# A supplementary note on a nanobody interface with a DUF3052 domain-containing protein

## The site and the starting nanobody

An arginine in a surface loop gives this site its character: it offers a positive charge beside a proline and close to a greasy strand, so a binder can meet it with both charge and flat packing. It belongs to the DUF3052 domain-containing protein of *Janibacter limosus*, the target here. The binder is a nanobody, a single antibody domain that makes contact mainly through three loops, CDR1 to CDR3. Residues are numbered sequentially along each chain shown, not by an antibody scheme.

Target sequence: MMGQSSAQGEDLARDAVSKLGFAKEQIVQEYGWDDDADEALRTAIEEVVGDPIEDEEYTGVVDAVILWWRDGDGDLTDALVDTLGTLAEGSSIVLLTPRPGQQDEVDPSEVDEAATTAGLHTSGNVMCSEYWVATRLAARKGVA

Starting nanobody: EVQLVESGGGLVQAGGSLRLSCVASGITIEDDYMAWYRQPPGNERDWVATIWLEELNYADSVKGRFTVSRDNAKNTLYLQMNSLEPEDTATYYCWDFDNNIWGQGTLVTVSS

Predicted complex (target, then binder):
């Protein structure tokens, strides 16, 4: 039964939303959604920001992007670059990948390589659901 | 300096046992989501086991033969490998998800 949540799953989602830095009145855009997406996490994000998550067709400036990515979805570097178009300066991408051991798991070193190539770095790794983990990606700081 | 250092690999006969250690320094791993991965020669890296709090998970190919554990006093992650098979031959890596740190790996060779 897809989308069914548990008390443990809801607790993980709320904790993750806090750790990932979602806040009231943010505009959040979603890429790569499919029916395997974690509904407890999506609901927890929407509750905090106060609005529905925008889909890929949204063209305004957004405060955060969430990207659902599985092994087999193509070129992760290209996907990350595509998400930067609407993202406000200084804002973050939350990359959601299946947990280690899932059939469609993404090798963690491939995440690091893709992020680096896209001009990003990891700024936090968070357990967020029974199936998904989150990698928070941010633009690299300029040299001071 | 933050690092993970694996040890305990070596050459072992099929049916034998080895215990791998992953010693962490510069970080505390007590509450971290920790994993073992392995890379067979000429192949991609595969997930083996995870430990997070009291949750233990294993790849189907090792379930019942391998046990992951953690000693918080020694800041060390372990992988006990029993009933080893030639297909277990690989370089074994520990990974700390929370800090995104890998060890250097330790080679396990299982001969028939």
């Amino acid at each position: 039964m897809m989308g069914q949540s548990s008390a443990q799953g809801e607790d993980l989602a709320r904790d993750a939303v806090s750790k990932l830095g979602f806040a009231k009145e943010q505009i959040v855009q979603e890429y790569g959604w499919d029916d395997d997406a974690d509904e407890a996490l999506r609901t927890a994000i929407e509750e905090v920001v106060g609005d529905p998550i925008e889909d890929e067709e949204y063209t305004g400036v957004v405060d955060a992007v969430i990207l659902w990515w599985r092994d087999g979805d193509g070129d992760l570097t290209d996907a990350l670059v595509d998400t930067l178009g609407t993202l406000a300066e200084g804002s973050s991408i939350v990359l959601l990948t299946p947990r280690p051991g899932q059939q469609d798991e993404v090798d963690p070193s491939e995440v690091d390589e893709a992020a680096t190539t896209a001009g990003l770095h990891t700024s936090g790794n968070v357990m967020c659901s029974e199936y998904w983990v989150a990698t928070r990606l941010a633009a690299r700081k300029g040299v001071a | 300096e933050v690092q993970l250092v694996e040890s305990g690999g070596g050459l072992v006969q099929a049916g034998g046992s080895l215990r791998l250690s992953c010693v962490a320094s510069g970080i505390t791993i007590e509450d971290d989501y920790m994993a073992w991965y392995r890379q067979p020669p000429g192949n991609e890296r595969d997930w083996v086991a995870t430990i997070w709090l009291e949750e233990l998970n294993y790849a189907d190919s090792v379930k019942g033969r391998f046990t992951v554990s953690r000693d918080n006093a020694k800041n060390t992650l372990y992988l006990q490998m029993n009933s080893l098979e030639p297909e277990d031959t690989a370089t074994y890596y520990c990974w700390d998800f929370d800090n995104n740190i890998w060890g250097q790996g330790t080679l396990v060779t299982v001969s028939s």

The structures are computer models, and the effects of the replacements are likewise judged from computed interface scores, not from experiments.

The arginine is target R99. In the starting model, binder Y33 (CDR1) hydrogen-bonds to it and binder E55 (CDR2) forms a salt bridge with it. Y33 also packs against target P100, M127 and V133, while W52 (CDR2) covers L12 and M127. In CDR3, F97 lies against the target strand residues N125, V126, M127 and V133, and its backbone hydrogen-bonds to N125. W95 stacks on P108, and N100 hydrogen-bonds to D112. Framework residues Y37, W47 and W102 complete the surface, with Y37 reaching E105.

Each round below applies its replacements to the running best, which at the outset is this starting nanobody.

## The R99 corner and the CDR2 face

The first round combines Y33S, W52D and N57E. Predicted affinity falls steeply, and the running best stays as it is. Y33 and W52 are two of the large aromatic contacts, over P100, M127 and L12, whereas N57 only grazes R99. The model no longer places the altered loops with confidence, so no new contacts can be read. A likely reason is that small or charged side chains cannot replace the lost aromatic surface.

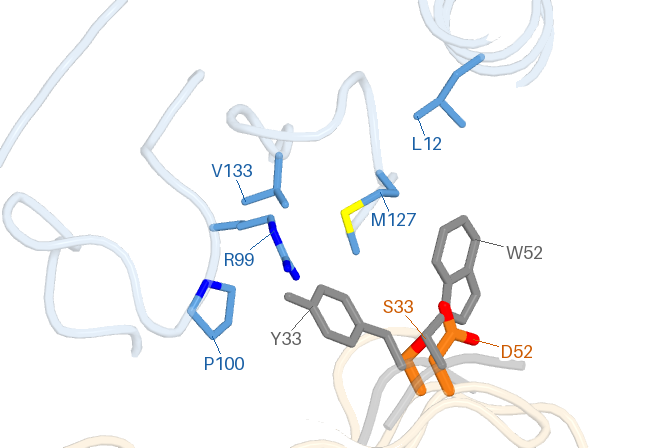
Close-up of Y33S and W52D near target L12, R99, P100, M127 and V133, with the old side chains gray, the new ones orange and the target residues blue. Each close-up shows one of several predicted models, with close polar atoms joined by dashes; some don't hold up in repeat predictions, and the text doesn't count them.

## The CDR3 tip and the N125 strand

T50R, N57Q and F97Y make up the next round. The complex is predicted to be strongly destabilized, and none of the three is kept. T50 and N57 begin with only marginal contacts, to P100 and R99, while F97 sits on the strand from N125 to M127 and on V133. Tyrosine adds a polar hydroxyl to a ring in mostly greasy surroundings, which may be unwelcome, but the bulky, charged R50 could equally be at fault. The binding pose is too uncertain to decide.

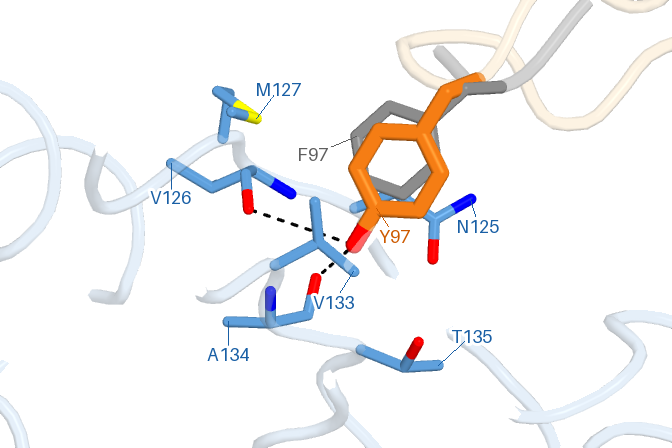
Close-up of F97Y, with target N125, V126, M127, V133, A134 and T135.

E30S, W95Y and F97L are tried together next. Predicted binding is about as strong as before, so the running best is unchanged. Residue 30 has no steady contact in either form. Y95 still packs on P108 and adds a hydrogen bond to N125; L97 keeps its backbone hydrogen bond to N125 and its hold on V133, gains P100, and gives up V126 and M127. The gains and losses plausibly offset each other.

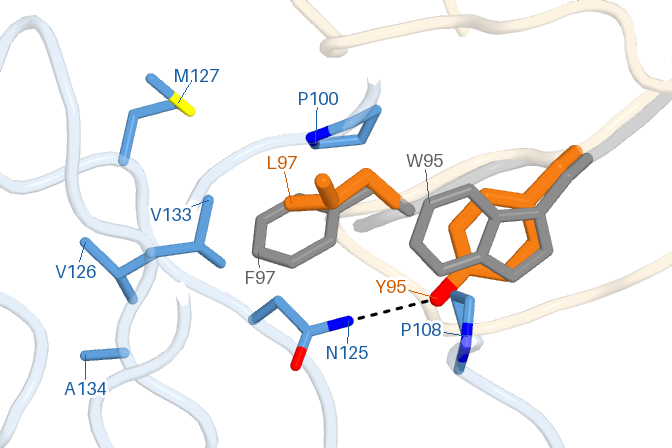
Close-up of W95Y and F97L, with target P100, P108, N125, V126, M127, V133 and A134.

The following round pairs W95V with F97L. Predicted affinity drops by a large margin, and the pair is set aside. W95 had been stacked on P108; with valine there, the model offers no trustworthy placement. Since F97L has just been accommodated alongside Y95, suspicion falls on V95, probably because a small aliphatic side chain has no aromatic face to lay on the proline.

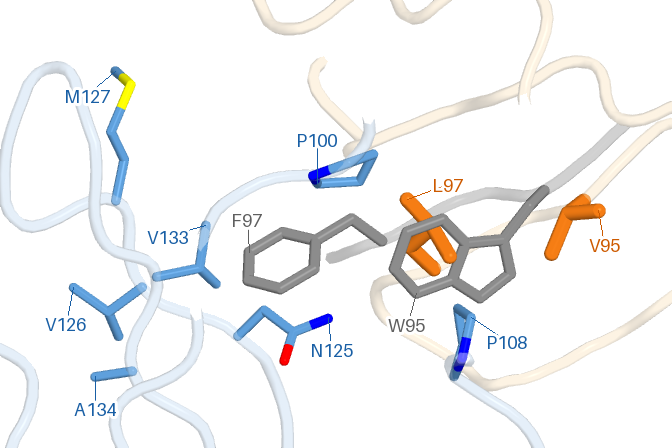
Close-up of W95V and F97L, with target P100, P108, N125, V126, M127, V133 and A134.

## CDR1, CDR2 and CDR3 around P100

Y33T, E55L and D98G come next as a set. Predicted binding is far weaker, and the starting nanobody remains the running best. The set removes the aromatic ring over P100 and M127 along with the negative charge paired with R99; D98 had only brushed N125. Leucine cannot form a salt bridge, and that loss may contribute, though the three changes cannot be separated and the new pose is unreliable.

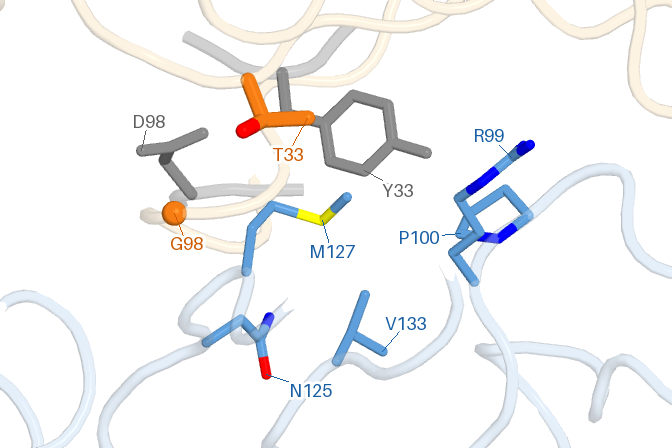
Close-up of Y33T and D98G, with target R99, P100, N125, M127 and V133.

Y33V, N57D and W95I are then combined. This set, too, is predicted to destabilize the complex severely, and it is not carried forward. Two aromatic residues, one over P100 and M127 and the other on P108, become branched aliphatic ones, while N57 had little contact to lose. The model cannot settle the resulting interface. Greasiness alone seems insufficient at these two positions, perhaps because the broad flat rings are missing.

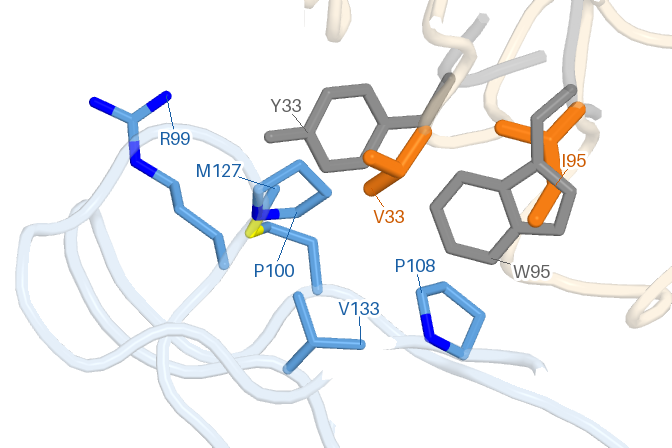
Close-up of Y33V and W95I, with target R99, P100, P108, M127 and V133.

F97L, D98Q and N100S form the next round. Predicted affinity hardly moves, and the running best stands. L97 retains the backbone hydrogen bond to N125 and packs on V126 and V133, losing only M127. Q98 lightly touches G124, N125 and M127. S100 gives up the hydrogen bond to D112 for faint contact with D112 and N125, while Y33 gains packing on R99. Leucine is evidently greasy enough to hold much of the strand in this setting.

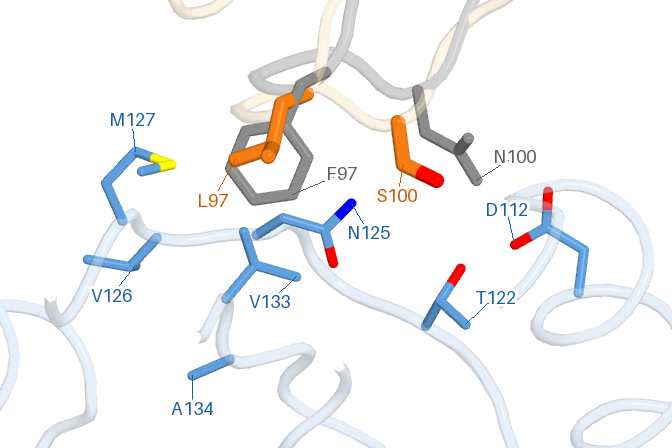
Close-up of F97L and N100S, with target D112, T122, N125, V126, M127, V133 and A134.

## The D112 edge

W52R, D98G and N100R are introduced together. Predicted binding is weaker, by a clear but not extreme margin, and the replacements are dropped. R100 looks impressive by itself: it forms a salt bridge with D112 and hydrogen bonds to T122, N125 and T135. Elsewhere, R52 loses the contact with L12, and F97 leaves V126 and V133 while picking up P100. The new polar contacts may not repay the lost greasy packing.

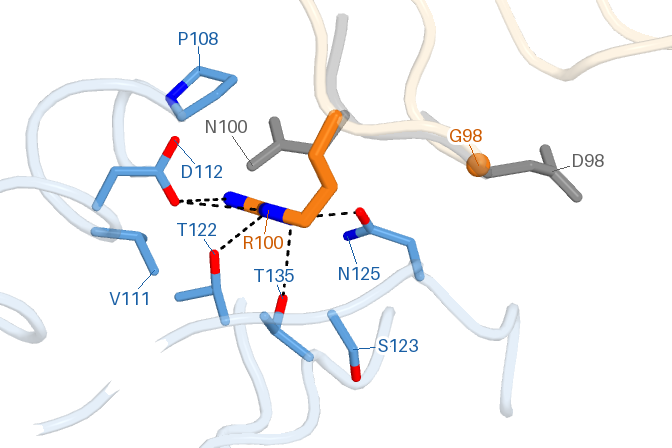
Close-up of D98G and N100R, with target P108, V111, D112, T122, S123, N125 and T135.

The next set is T50L, E55Y and N100D. Predicted affinity falls heavily, leaving the running best untouched. E55Y removes the charge that pairs with R99, and N100D places a negative charge where asparagine had hydrogen-bonded to the target's own negative D112. Repulsion between those like charges is a reasonable suspicion. The modelled pose is too poorly defined to show which change does the damage.

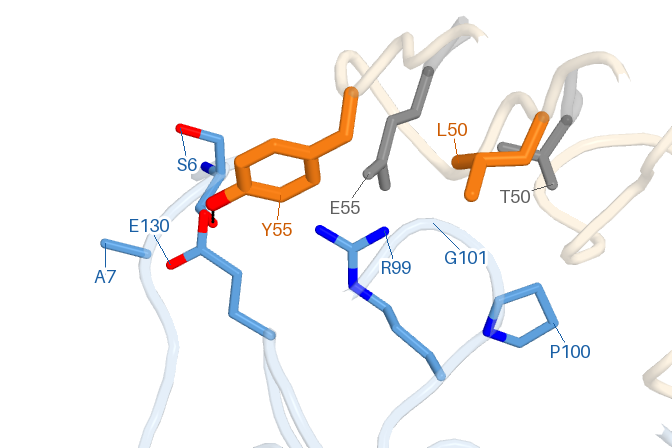
Close-up of T50L and E55Y, with target S6, A7, R99, P100, G101 and E130.

N57P, F97W and N100G follow. The complex is again predicted to be much less stable, and the set is discarded. Glycine has no side chain with which to keep the hydrogen bond to D112, and tryptophan is considerably larger than the phenylalanine that had fitted along N125, V126, M127 and V133. Crowding at the strand is one possible cause, but without a dependable pose it remains a guess.

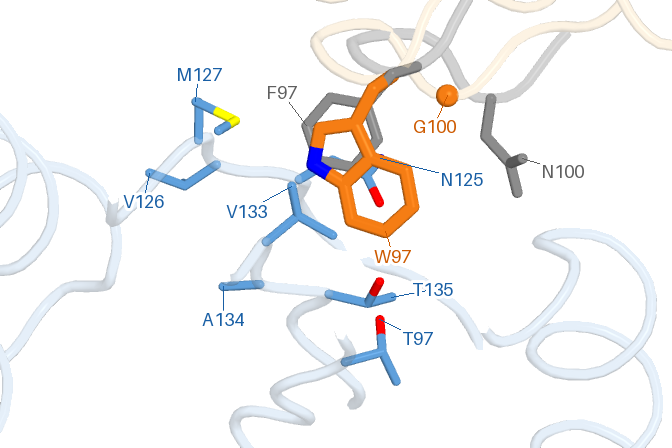
Close-up of F97W and N100G, with target T97, N125, V126, M127, V133, A134 and T135.

## The turn from Y95 to N100

W95Y, F97L and D98P are now made together. Predicted affinity rises, and all three enter the running best. Y95 packs on P108 and hydrogen-bonds to N125. L97 covers P100, N125, M127 and V133 and keeps its backbone hydrogen bond to N125, while P98 adds a backbone-to-backbone hydrogen bond with the same residue. Y33, though unchanged, now packs on R99 and bonds to the backbone of P100. Y95 and L97 without P98 had earlier made no difference, so the rigid proline may help hold the loop; that earlier round also carried E30S, so the comparison is not clean.

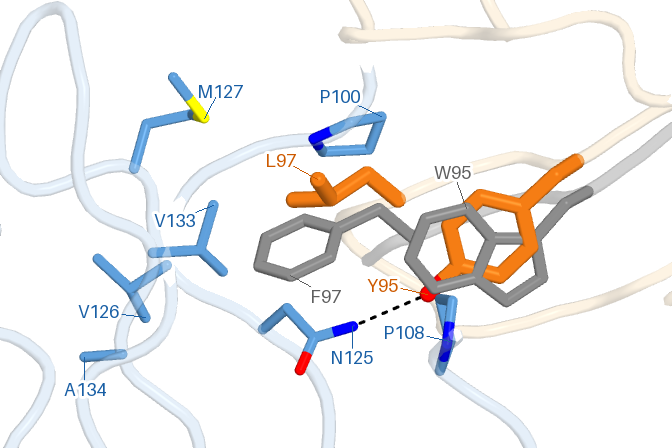
Close-up of W95Y and F97L, with target P100, P108, N125, V126, M127, V133 and A134.

Starting from that design, the next round joins Y95W and N100Y. Predicted binding becomes far weaker, and Y95 and N100 are retained. W95 still packs on P108 but loses the hydrogen bond to N125. Y100 gains much contact, with P108, V111, D112 and N125, yet framework R45 loses its salt bridge with D107 and its hydrogen bond to S109, and L97 comes off P100. The large ring at position 100 may be displacing its neighbors.

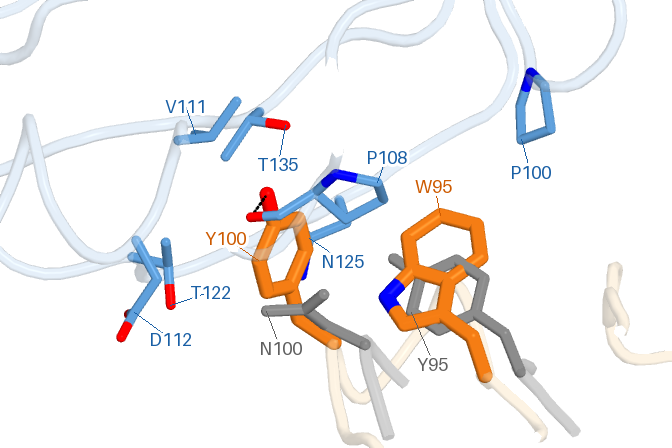
Close-up of Y95W and N100Y, with target P100, P108, V111, D112, T122, N125 and T135.

Y33T returns, this time with N100A. Predicted affinity collapses, and neither replacement is adopted. In the running best, Y33 lies on R99, P100 and M127 with hydrogen bonds to R99 and to the backbone of P100, and N100 bonds to D112. Threonine is too small to cover that area and alanine cannot form the side-chain hydrogen bond. Either loss could matter; the pose, once more, is not dependable.

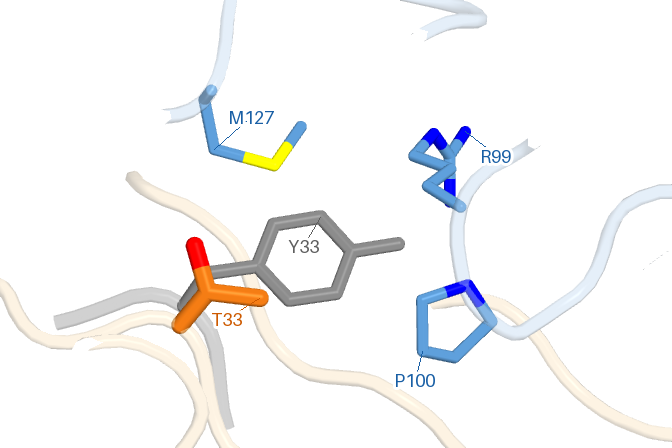
Close-up of Y33T, with target R99, P100 and M127.

## The CDR1 and CDR2 rim

D31L and Y33F are paired next. The pair is predicted to stabilize the complex, and both changes join the running best. F33 gives up both hydrogen bonds made by the tyrosine yet keeps its packing on R99, P100 and M127. The aromatic ring therefore appears to matter more here than the hydroxyl. Residue 31 has no steady target contact before or after, so its share of the gain is unknown.

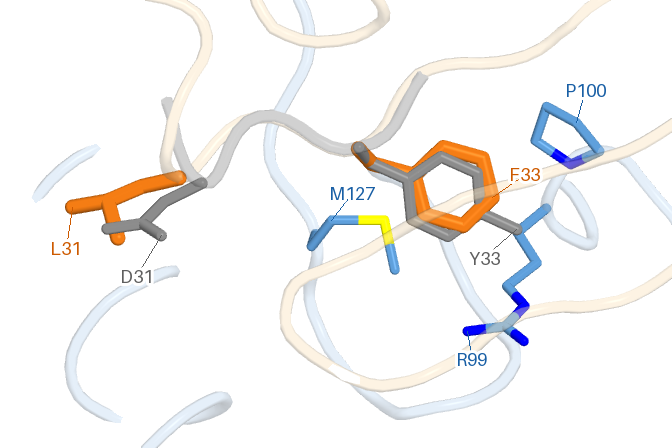
Close-up of D31L and Y33F, with target R99, P100 and M127.

D32N and E54D are tested as a pair. Predicted affinity is practically unchanged, and the running best keeps D32 and E54. Neither position steadily touches the target in either form, which fits the flat result.

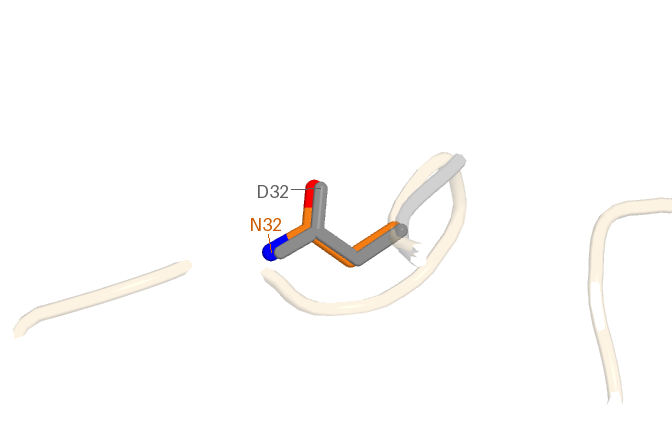
Close-up of D32N, where no target residue is close enough to be drawn.

E30S, D32N and L53R come together in the following round. Predicted binding is stronger, and all three are carried forward. The contacts scarcely explain it: residues 30 and 32 still touch nothing steadily, and R53 merely grazes L12. One possibility is longer-range charge, since the set removes two negative charges and adds a positive one opposite a protein rich in acidic residues.

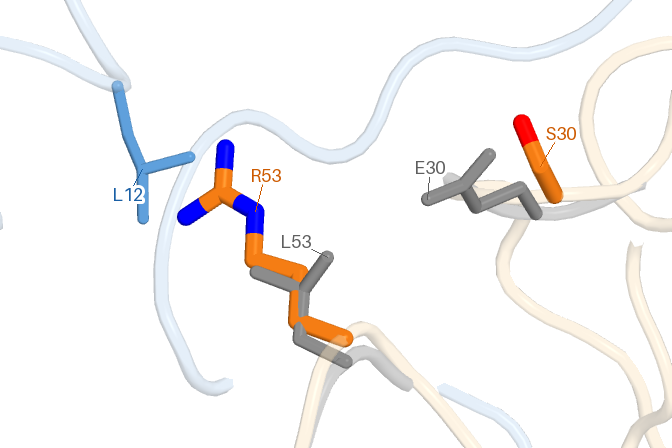
Close-up of E30S and L53R, with target L12.

F33Y, N57I and P98N are then applied. Predicted affinity falls, and the running best is kept. Y33 recovers its hydrogen bond to R99, and N98 even gains a side-chain hydrogen bond to the backbone of N125. Against this, T50 loses P100, Y95 loses its bond to N125, and L97 loses M127. Replacing the stiff proline may have loosened the loop, although the three changes are not separated.

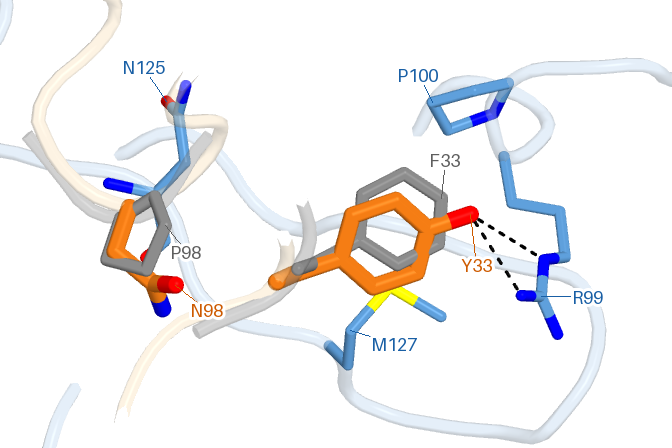
Close-up of F33Y and P98N, with target R99, P100, N125 and M127.

## The final design

The overall best is the design that carries E30S, D31L, D32N, Y33F, L53R, W95Y, F97L and D98P. Its predicted affinity is far higher than that of the starting nanobody, and its modelled interface is confident.

Final design: EVQLVESGGGLVQAGGSLRLSCVASGITISLNFMAWYRQPPGNERDWVATIWREELNYADSVKGRFTVSRDNAKNTLYLQMNSLEPEDTATYYCYDLPNNIWGQGTLVTVSS

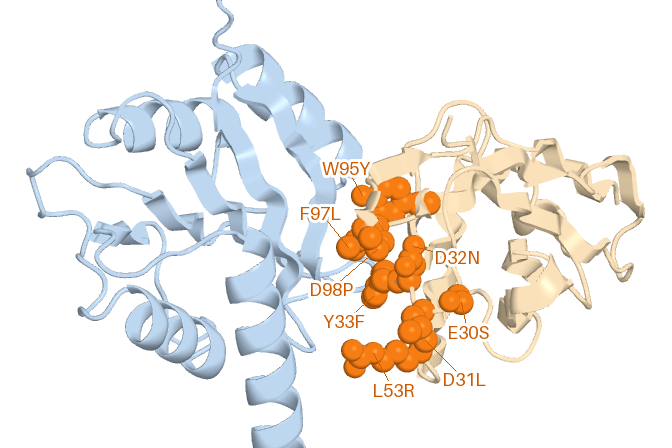
The whole final complex, with the target pale blue, the binder pale orange and the side chains that differ from the start shown as orange spheres.

## What this target wants from a binder

The predictions favor an aromatic side chain at binder position 33, lying over target R99, P100 and M127. Phenylalanine serves at least as well as tyrosine, while serine, threonine and valine appear only in rounds that fail badly, always with other changes. Nearby, the models favor keeping E55 for its salt bridge with R99 and W52 for its cover of L12 and M127; every set that alters either one is predicted to bind less well.

In CDR3, position 95 calls for an aromatic residue on P108. Tyrosine can also reach N125, whereas valine and isoleucine look poor. Position 97 wants a greasy side chain of moderate size against P100, M127 and V133: leucine suits, while tyrosine and tryptophan occur only in losing sets. Proline at 98 is favored, with some doubt because it was never tested alone. At 100, asparagine facing D112 is the safest choice. Serine was tolerated in one combination, but aspartate, glycine, alanine, arginine and tyrosine all sit in weaker designs.

Framework residues Y37, R45, W47 and W102 also hold the target and were never varied, so a bulky neighbor that disturbs them is best avoided. Fewer negative charges around positions 30 to 32, with an arginine at 53, accompany predicted gains that the contacts do not explain. Positions 50 and 57 were changed only alongside others, so their preferences remain open.